# Changing a minibinder against methionyl-tRNA formyltransferase

The target was methionyl-tRNA formyltransferase from an unclassified Alistipes.

Target sequence: MNHEIDKGAILGQIKVPILDEDNVGTLYEKLMTVGTGLVLETVDRIAAGDITPTVQENADEATLHPAPKIFKEDCRIDWHREGRRIIDFIRGLSPYPAAWTGMFRDGSDEMQTAKIFAATFEEAVHGAPCGTVESDGRTFIRVACSDGWIVLGELQIAGKKRLAVRELLLGWRDVLQYRFE

Starting binder: DEEVEVERVPSFEQDGDSSISLEVFVVRVGDLRYKLELFAEIVEVEDGYEAVLSVRLLSVERN

The two are predicted to dock like this:
Amino acid sequence: MNHEIDKGAILGQIKVPILDEDNVGTLYEKLMTVGTGLVLETVDRIAAGDITPTVQENADEATLHPAPKIFKEDCRIDWHREGRRIIDFIRGLSPYPAAWTGMFRDGSDEMQTAKIFAATFEEAVHGAPCGTVESDGRTFIRVACSDGWIVLGELQIAGKKRLAVRELLLGWRDVLQYRFE
Amino acid sequence: DEEVEVERVPSFEQDGDSSISLEVFVVRVGDLRYKLELFAEIVEVEDGYEAVLSVRLLSVERN
Repeated sequence: MNHEIDKGAILGQIKVPILDEDNVGTLYEKLMTVGTGLVLETVDRIAAGDITPTVQENADEATLHPAPKIFKEDCRIDWHREGRRIIDFIRGLSPYPAAWTGMFRDGSDEMQTAKIFAATFEEAVHGAPCGTVESDGRTFIRVACSDGWIVLGELQIAGKKRLAVRELLLGWRDVLQYRFE
Repeated sequence: DEEVEVERVPSFEQDGDSSISLEVFVVRVGDLRYKLELFAEIVEVEDGYEAVLSVRLLSVERN
């Protein structure tokens, strides 16, 4: 079978430094900015009929580094922050790589995780420890932060589908046994 | 000149441990439609890390 351009061919490539001051948000924005420029250059070359696949040396497995692990801890929600900062953090990371939280059940030291894609903040004075989970079991889940409550809208427990809170609660009977960390 | 149109189709999925798909683009040049994927790979270099950002061809179709 003969094609002008093989499927999977690399049409353009550029290296972007990862600086010590970068976090997940700054790196993502930098990659999208540089990436858009690279795509436009590739489009211009296609339109001009000047397409030569770039020969790349694939990185050896020994030199590859798990990207999710490096940036995963930077995406972890700190429930001790002010609610406005938590909401900005969630919004800035949604839908990718997504803010996440640990979930711990009473009587267990095993951590489950969840990605949070949408939430709102309700300012309130409360005495609950940060990370305390409240819910009516049917319509809402909220999590204590330093100056109020983060009302969850949409989240994904690891290994399950991304769901709106009402739909998630249909299958989650022990939500009040958890705390978020 | 040929008409060039770009349609962005977000694709935020991790492909393996070291590769990140950032976005899929549909590019129309004349009567051909190119589907392109922008993706990044994180590599270790001497004193840190860098992202190797690539555009690859997913498909070419006739409109």

Every structure and binding effect described here was predicted by computation, and none was measured in an experiment.

The S18M, Y49P, V55T and R56P form of the binder was predicted to grip the target less tightly than the starting design, which remained the parent for the next step. Binder Thr55 added a hydrogen bond to target Thr42 but gave up valine's packing against target Val39. The binder also shifted, and its position 49 lost target His65 and Ile70. Proline suits strands poorly, so placing two in the strand paired with the target's backbone may have contributed.

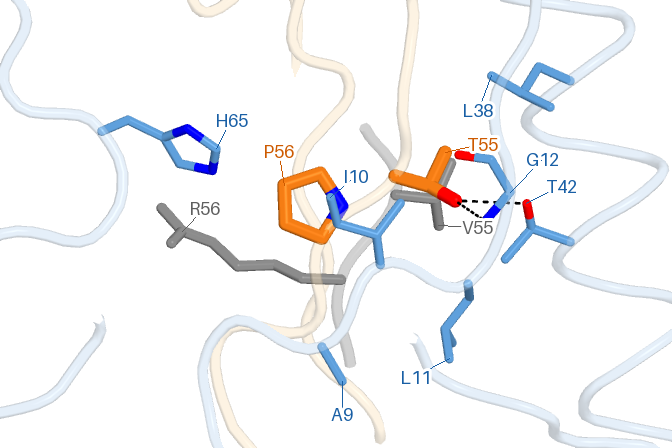
V55T and R56P near target Ile10, Leu38 and Thr42, with old side chains in gray, new ones in orange and target residues in blue. These views use one predicted model apiece and draw its polar contacts as dashes; the text goes by what most predictions agree on, which may be fewer bonds.

Engineered into the parent, D15L, F25Y, V60A and E61R tightened predicted binding and were carried forward. Binder Tyr25 rested on target Val39, as phenylalanine had, while the other three positions made no lasting contact before or after. The binder settled differently, but its contacts did not explain the gain.

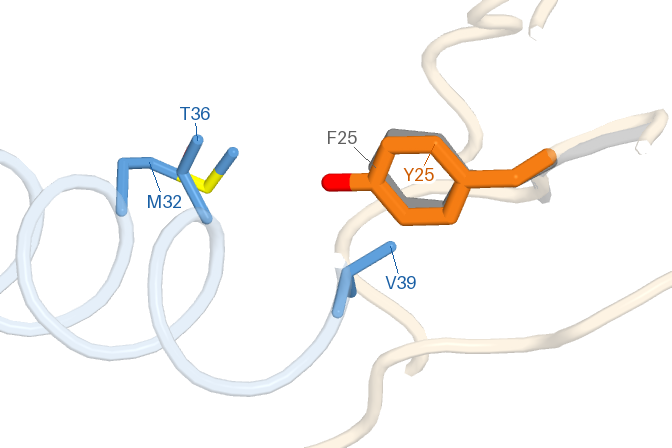
F25Y beside target Met32, Thr36 and Val39, with the old binder overlaid on the new pose.

For F12M, A40M, R56I and L57W, the computed result was a loss of binding relative to the parent, so the changes were dropped. Binder Trp57 reached target Asp6, Pro53 and Thr54, and binder Met40 met target Leu31. However, the binder moved and lost packing elsewhere, including that between its position 12 and target Tyr28. The new contacts apparently did not compensate.

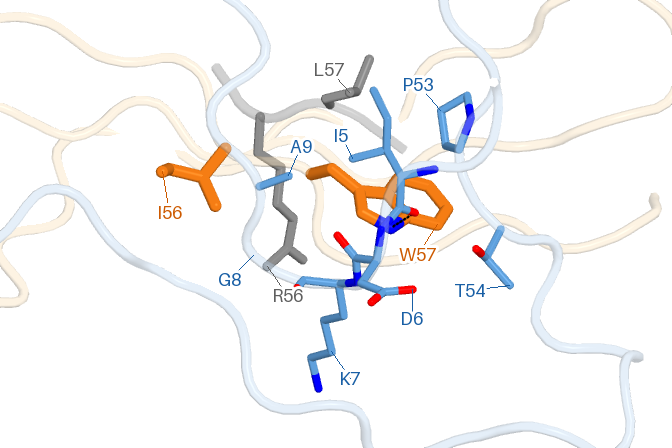
L57W and R56I among target Asp6, Lys7, Gly8, Pro53 and Thr54.

Predicted affinity after F12Y stood about level with that of the parent, which was retained. Either ring lay against target Tyr28, suggesting that the added hydroxyl had little to offer there.

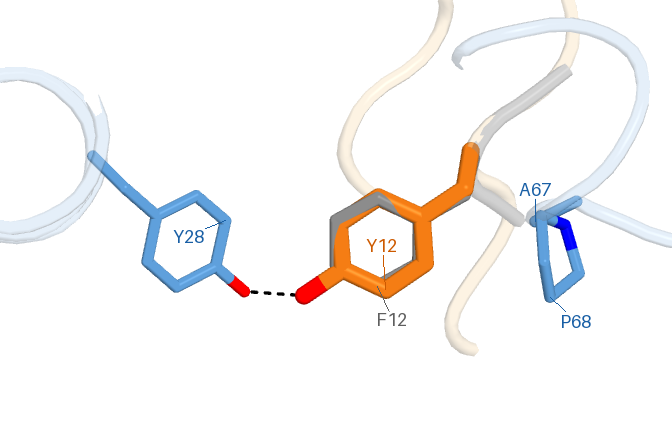
F12Y near target Tyr28, Ala67 and Pro68, with the old binder overlaid on the new pose.

The S54T variant was expected to bind more strongly than the parent, and replaced it. Like serine, binder Thr54 touched target Ile10 and hydrogen-bonded to target Gln13. Threonine keeps the hydroxyl and adds a branch that favors strands, which may have steadied this segment. Farther away, a salt bridge appeared between binder Arg61 and target Glu61, while some packing was lost.

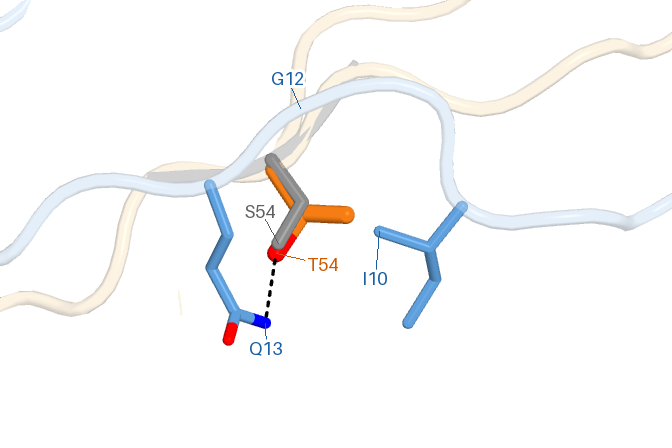
S54T beside target Ile10, Gly12 and Gln13, with the old binder overlaid on the new pose.

Our model estimated that E2D, L36F, L38Q and L58T greatly diminished binding, and the parent stayed. Binder Phe36 traded target Ile46 for Leu11, Val39, Thr42 and Val43, while binder Gln38 lost target Val39. A bulky ring and a polar amide may have fitted this hydrophobic helix face poorly. The binder also shifted, and its Leu53 stopped packing against target Ile14 and Val16.

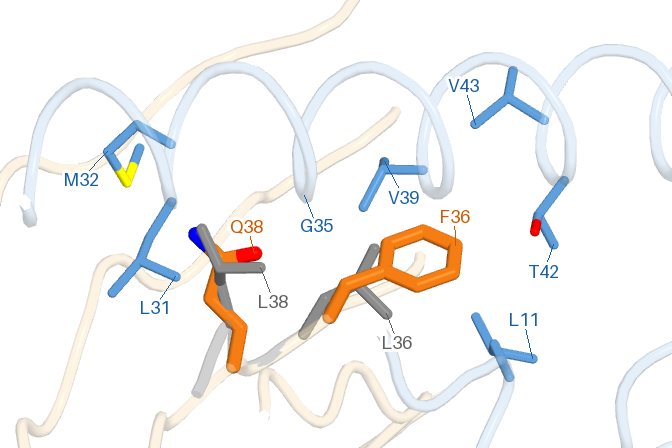
L36F and L38Q near target Leu11, Gly35, Val39, Thr42 and Val43.

The E50D, L53F, R56Y and S59A form was predicted to grip the target far less tightly and was discarded. Binder Asp50, shorter than glutamate, lost the salt bridge to target Lys15. Binder Phe53 kept leucine's partners and added target Gly35, though touching more residues need not mean fitting better. Either the missing charge pair or the larger ring could have contributed.

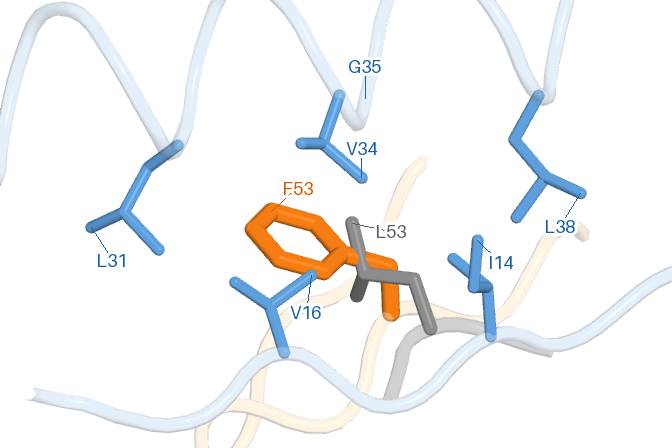
L53F among target Ile14, Val16, Leu31, Val34 and Gly35.

Built into the parent, Y49L, A51K, L57W and R61M sharply loosened modelled binding and were not kept. Binder Leu49 lost the backbone hydrogen bond to target Ile18, and binder Met61 could not form the salt bridge to target Glu61. Binder Lys51 brought a charged side chain against the oily target residues Ile18 and Leu31, plausibly a further cost.

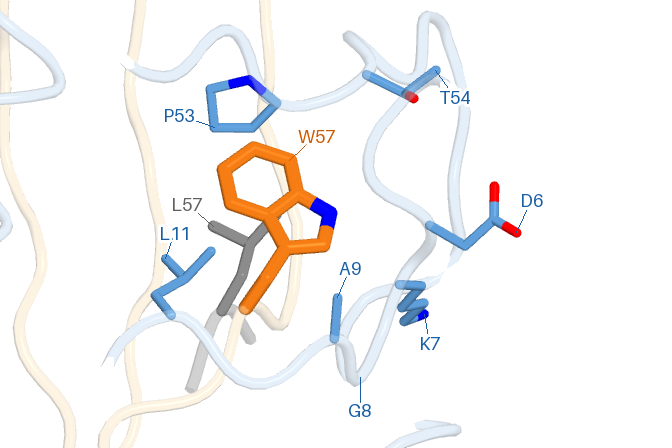
L57W beside target Lys7, Ala9, Leu11, Pro53 and Thr54.

With F12Y, V27I, V52L and L53M, the result was a large predicted loss of binding, leaving the parent in place. Binder Ile27 and Leu52 kept their target partners, Val43 and Gln13, but binder Met53 lost target Val16 and Val34. The binder moved, and its Tyr12 came away from the target. Since F12Y alone had been roughly neutral on an earlier parent, poorer packing at position 53 was a likelier suspect.

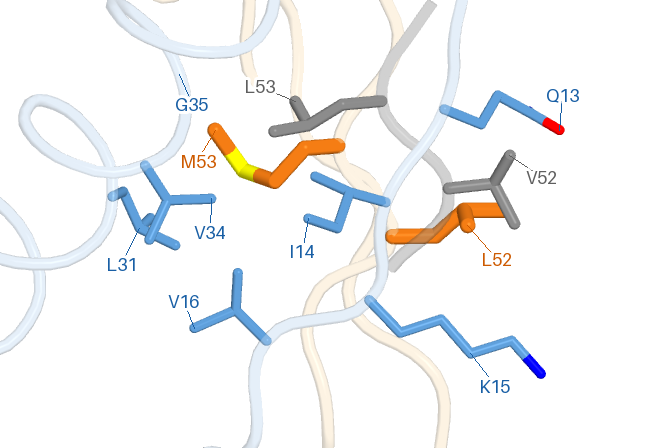
L53M and V52L near target Gln13, Ile14, Val16, Leu31 and Val34.

Computed affinity after E2D, R8W, L22I and L53T stood far below that of the parent, and the set was rejected. Binder Thr53 held its backbone hydrogen bond to target Ile14 but lost all of leucine's packing against target Ile14, Val16, Leu31 and Val34. Threonine was probably too small and polar for that pocket. Binder Trp8 also lacked arginine's hydrogen bond to target Thr36.

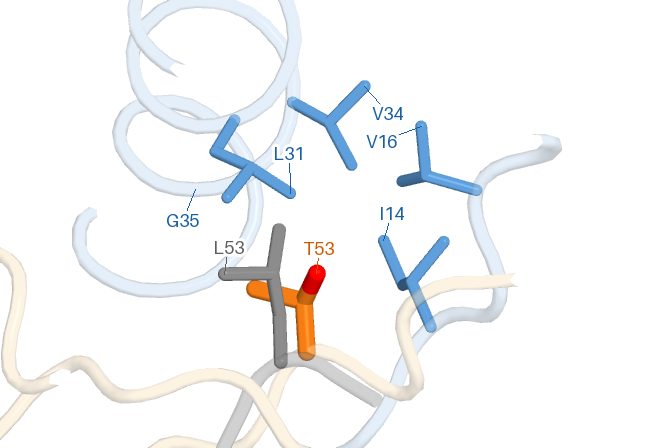
L53T facing target Ile14, Val16, Leu31 and Val34.

The V6I, G16S, D17E and V52I variant was expected to show stronger binding and became the parent. Binder Ile6 packed against target Val43, which valine had only grazed, and binder Ile52 stayed on target Gln13. Binder Ser16 and Glu17 made little or no contact. The extra hydrophobic bulk may have helped, though no change was isolated. Binder Arg61 lost its salt bridge, suggesting that it was dispensable.

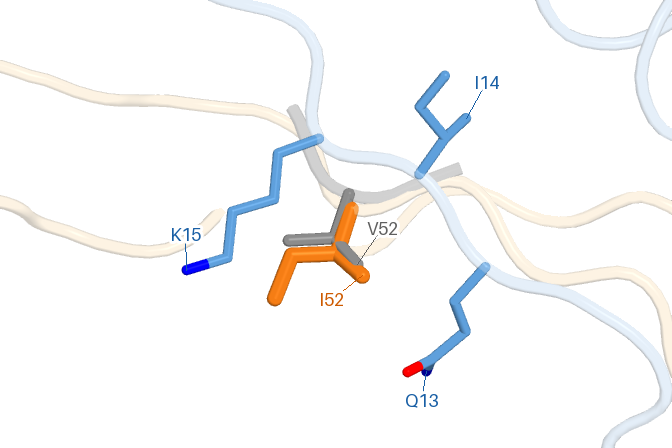
V52I alongside target Gln13, Ile14 and Lys15.

Our model estimated that E2I left binding essentially unchanged, and it was not adopted. Neither glutamate nor isoleucine at this binder loop position made a persistent contact with the target.

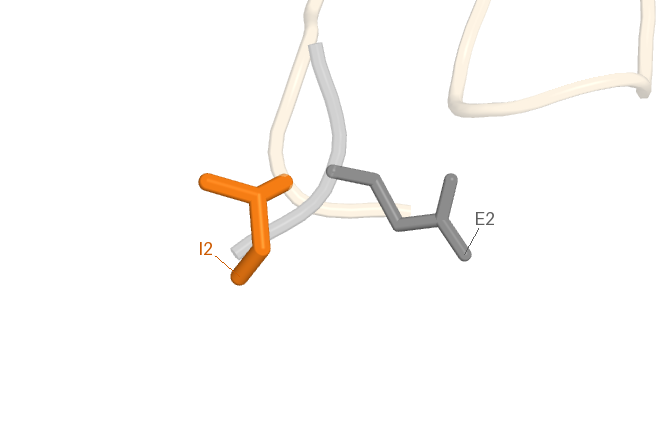
E2I, with the old binder overlaid on the new pose and no target residue near enough to draw.

The V4I form was predicted to grip the target about as tightly as the parent, which was kept. Binder Ile4 leaned on target Val43, where valine had made only glancing contact. Binder Ile6 and Val27 already covered that residue, so further packing may have added little.

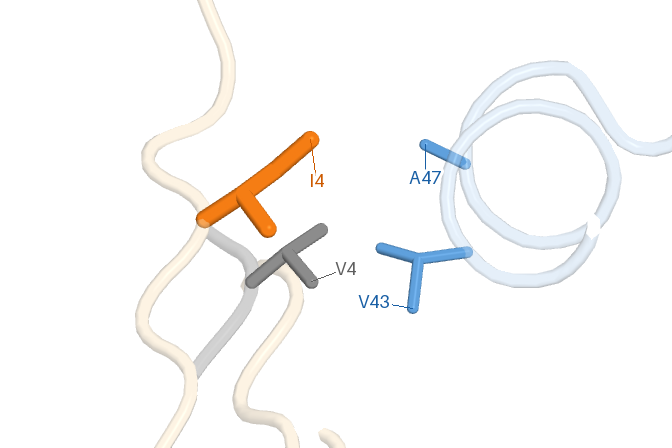
V4I next to target Val43 and Ala47.

Introduced into the parent, E13K, Q14I, R56E and L57F loosened predicted binding and were dropped. Binder positions 13 and 14 let go of the target loop containing His65, Pro66 and Ala67, losing a backbone hydrogen bond along with their packing. Binder Phe57 added target Ile5 and Asp6, but that apparently did not offset the release of the loop.

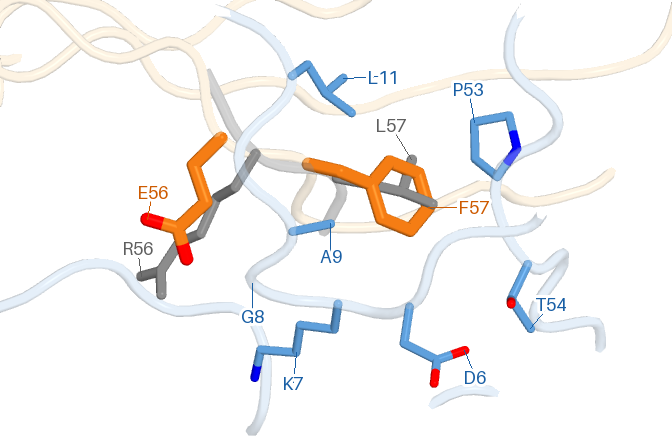
L57F and R56E near target Asp6, Lys7, Gly8, Leu11 and Pro53.

For E13W, R33N, A51L and L57H, modelled binding showed a loss relative to the parent, which again stayed. Binder Leu51 reached target Leu31, and binder His57 hydrogen-bonded to the backbone of target Asp6. As in the previous step, though, binder position 13 lost target His65 and Pro66, and binder Ile20 lost target Phe71, hinting that this patch mattered.

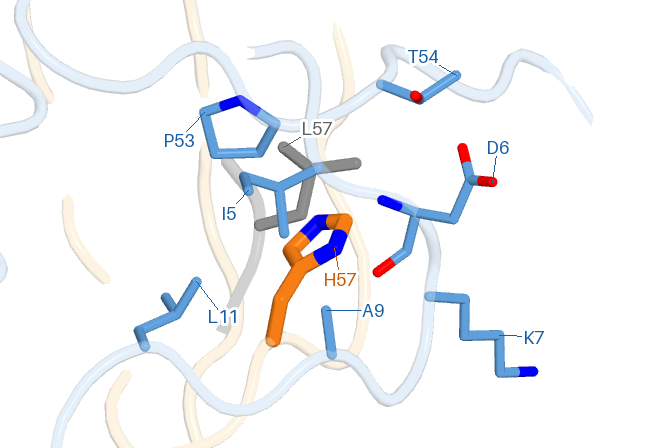
L57H among target Ile5, Asp6, Lys7, Leu11 and Pro53.

Predicted affinity after L38P stood below that of the parent, so leucine was retained. Binder Pro38 still touched target Val39 but lost target Gly35. Proline lacks the backbone hydrogen used in strand pairing and may have distorted the binder's sheet. Consistent with that, the binder shifted, its Ile6 leaving target Val43 and its Leu53 leaving target Leu31.

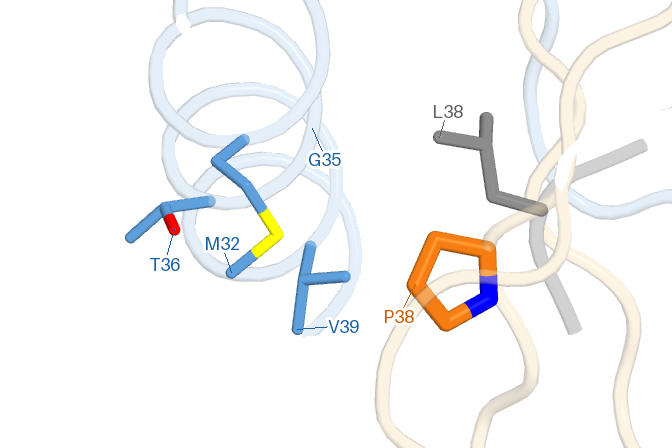
L38P beside target Met32, Gly35, Thr36 and Val39.

The best design overall came from the eleventh step and carried V6I, D15L, G16S, D17E, F25Y, V52I, S54T, V60A and E61R. It was predicted to bind far better than the start, and its interface was modelled with confidence.

Final binder: DEEVEIERVPSFEQLSESSISLEVYVVRVGDLRYKLELFAEIVEVEDGYEAILTVRLLSARRN

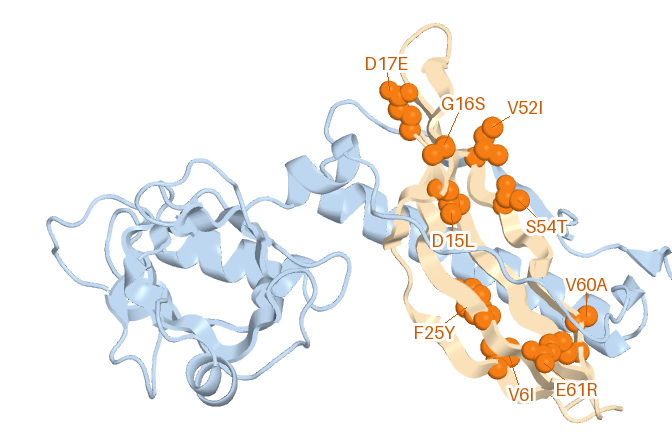
The whole final complex, with the target in pale blue, the binder in pale orange and side chains that differ from the start as orange spheres.

The predictions favored a binder whose strand from Tyr49 to Leu57 paired with the target's backbone between Gly8 and Ile18. Along that strand, they favored leucine at 53 for the pocket formed by target Ile14, Val16, Leu31 and Val34, glutamate at 50 to reach target Lys15, and threonine at 54, the only change to improve predicted binding when tried alone. Binder Tyr49, the small Ala51 and the aliphatic Ile52, Val55 and Leu57 completed this part of the interface.

Beyond the strand, the favored design covered target Val39, Val43 and Ile46 with largely hydrophobic side chains from binder Ile6, Tyr25, Val27, Leu36 and Leu38. It also kept binder Glu13 and Gln14 against the target loop around His65.

The predictions argued against proline in the binder's contacting strands, most directly at 38. Every set that replaced binder Leu53 fared far worse, and sets that enlarged Ala51, put a ring at 57 or replaced Glu13, Tyr49 or Arg56 also lost ground. Those changes came in groups, so their individual costs remained uncertain. Overall, the predictions favored modest changes that preserved the strand pairing and pocket fit over bulky side chains that simply touched more of the target.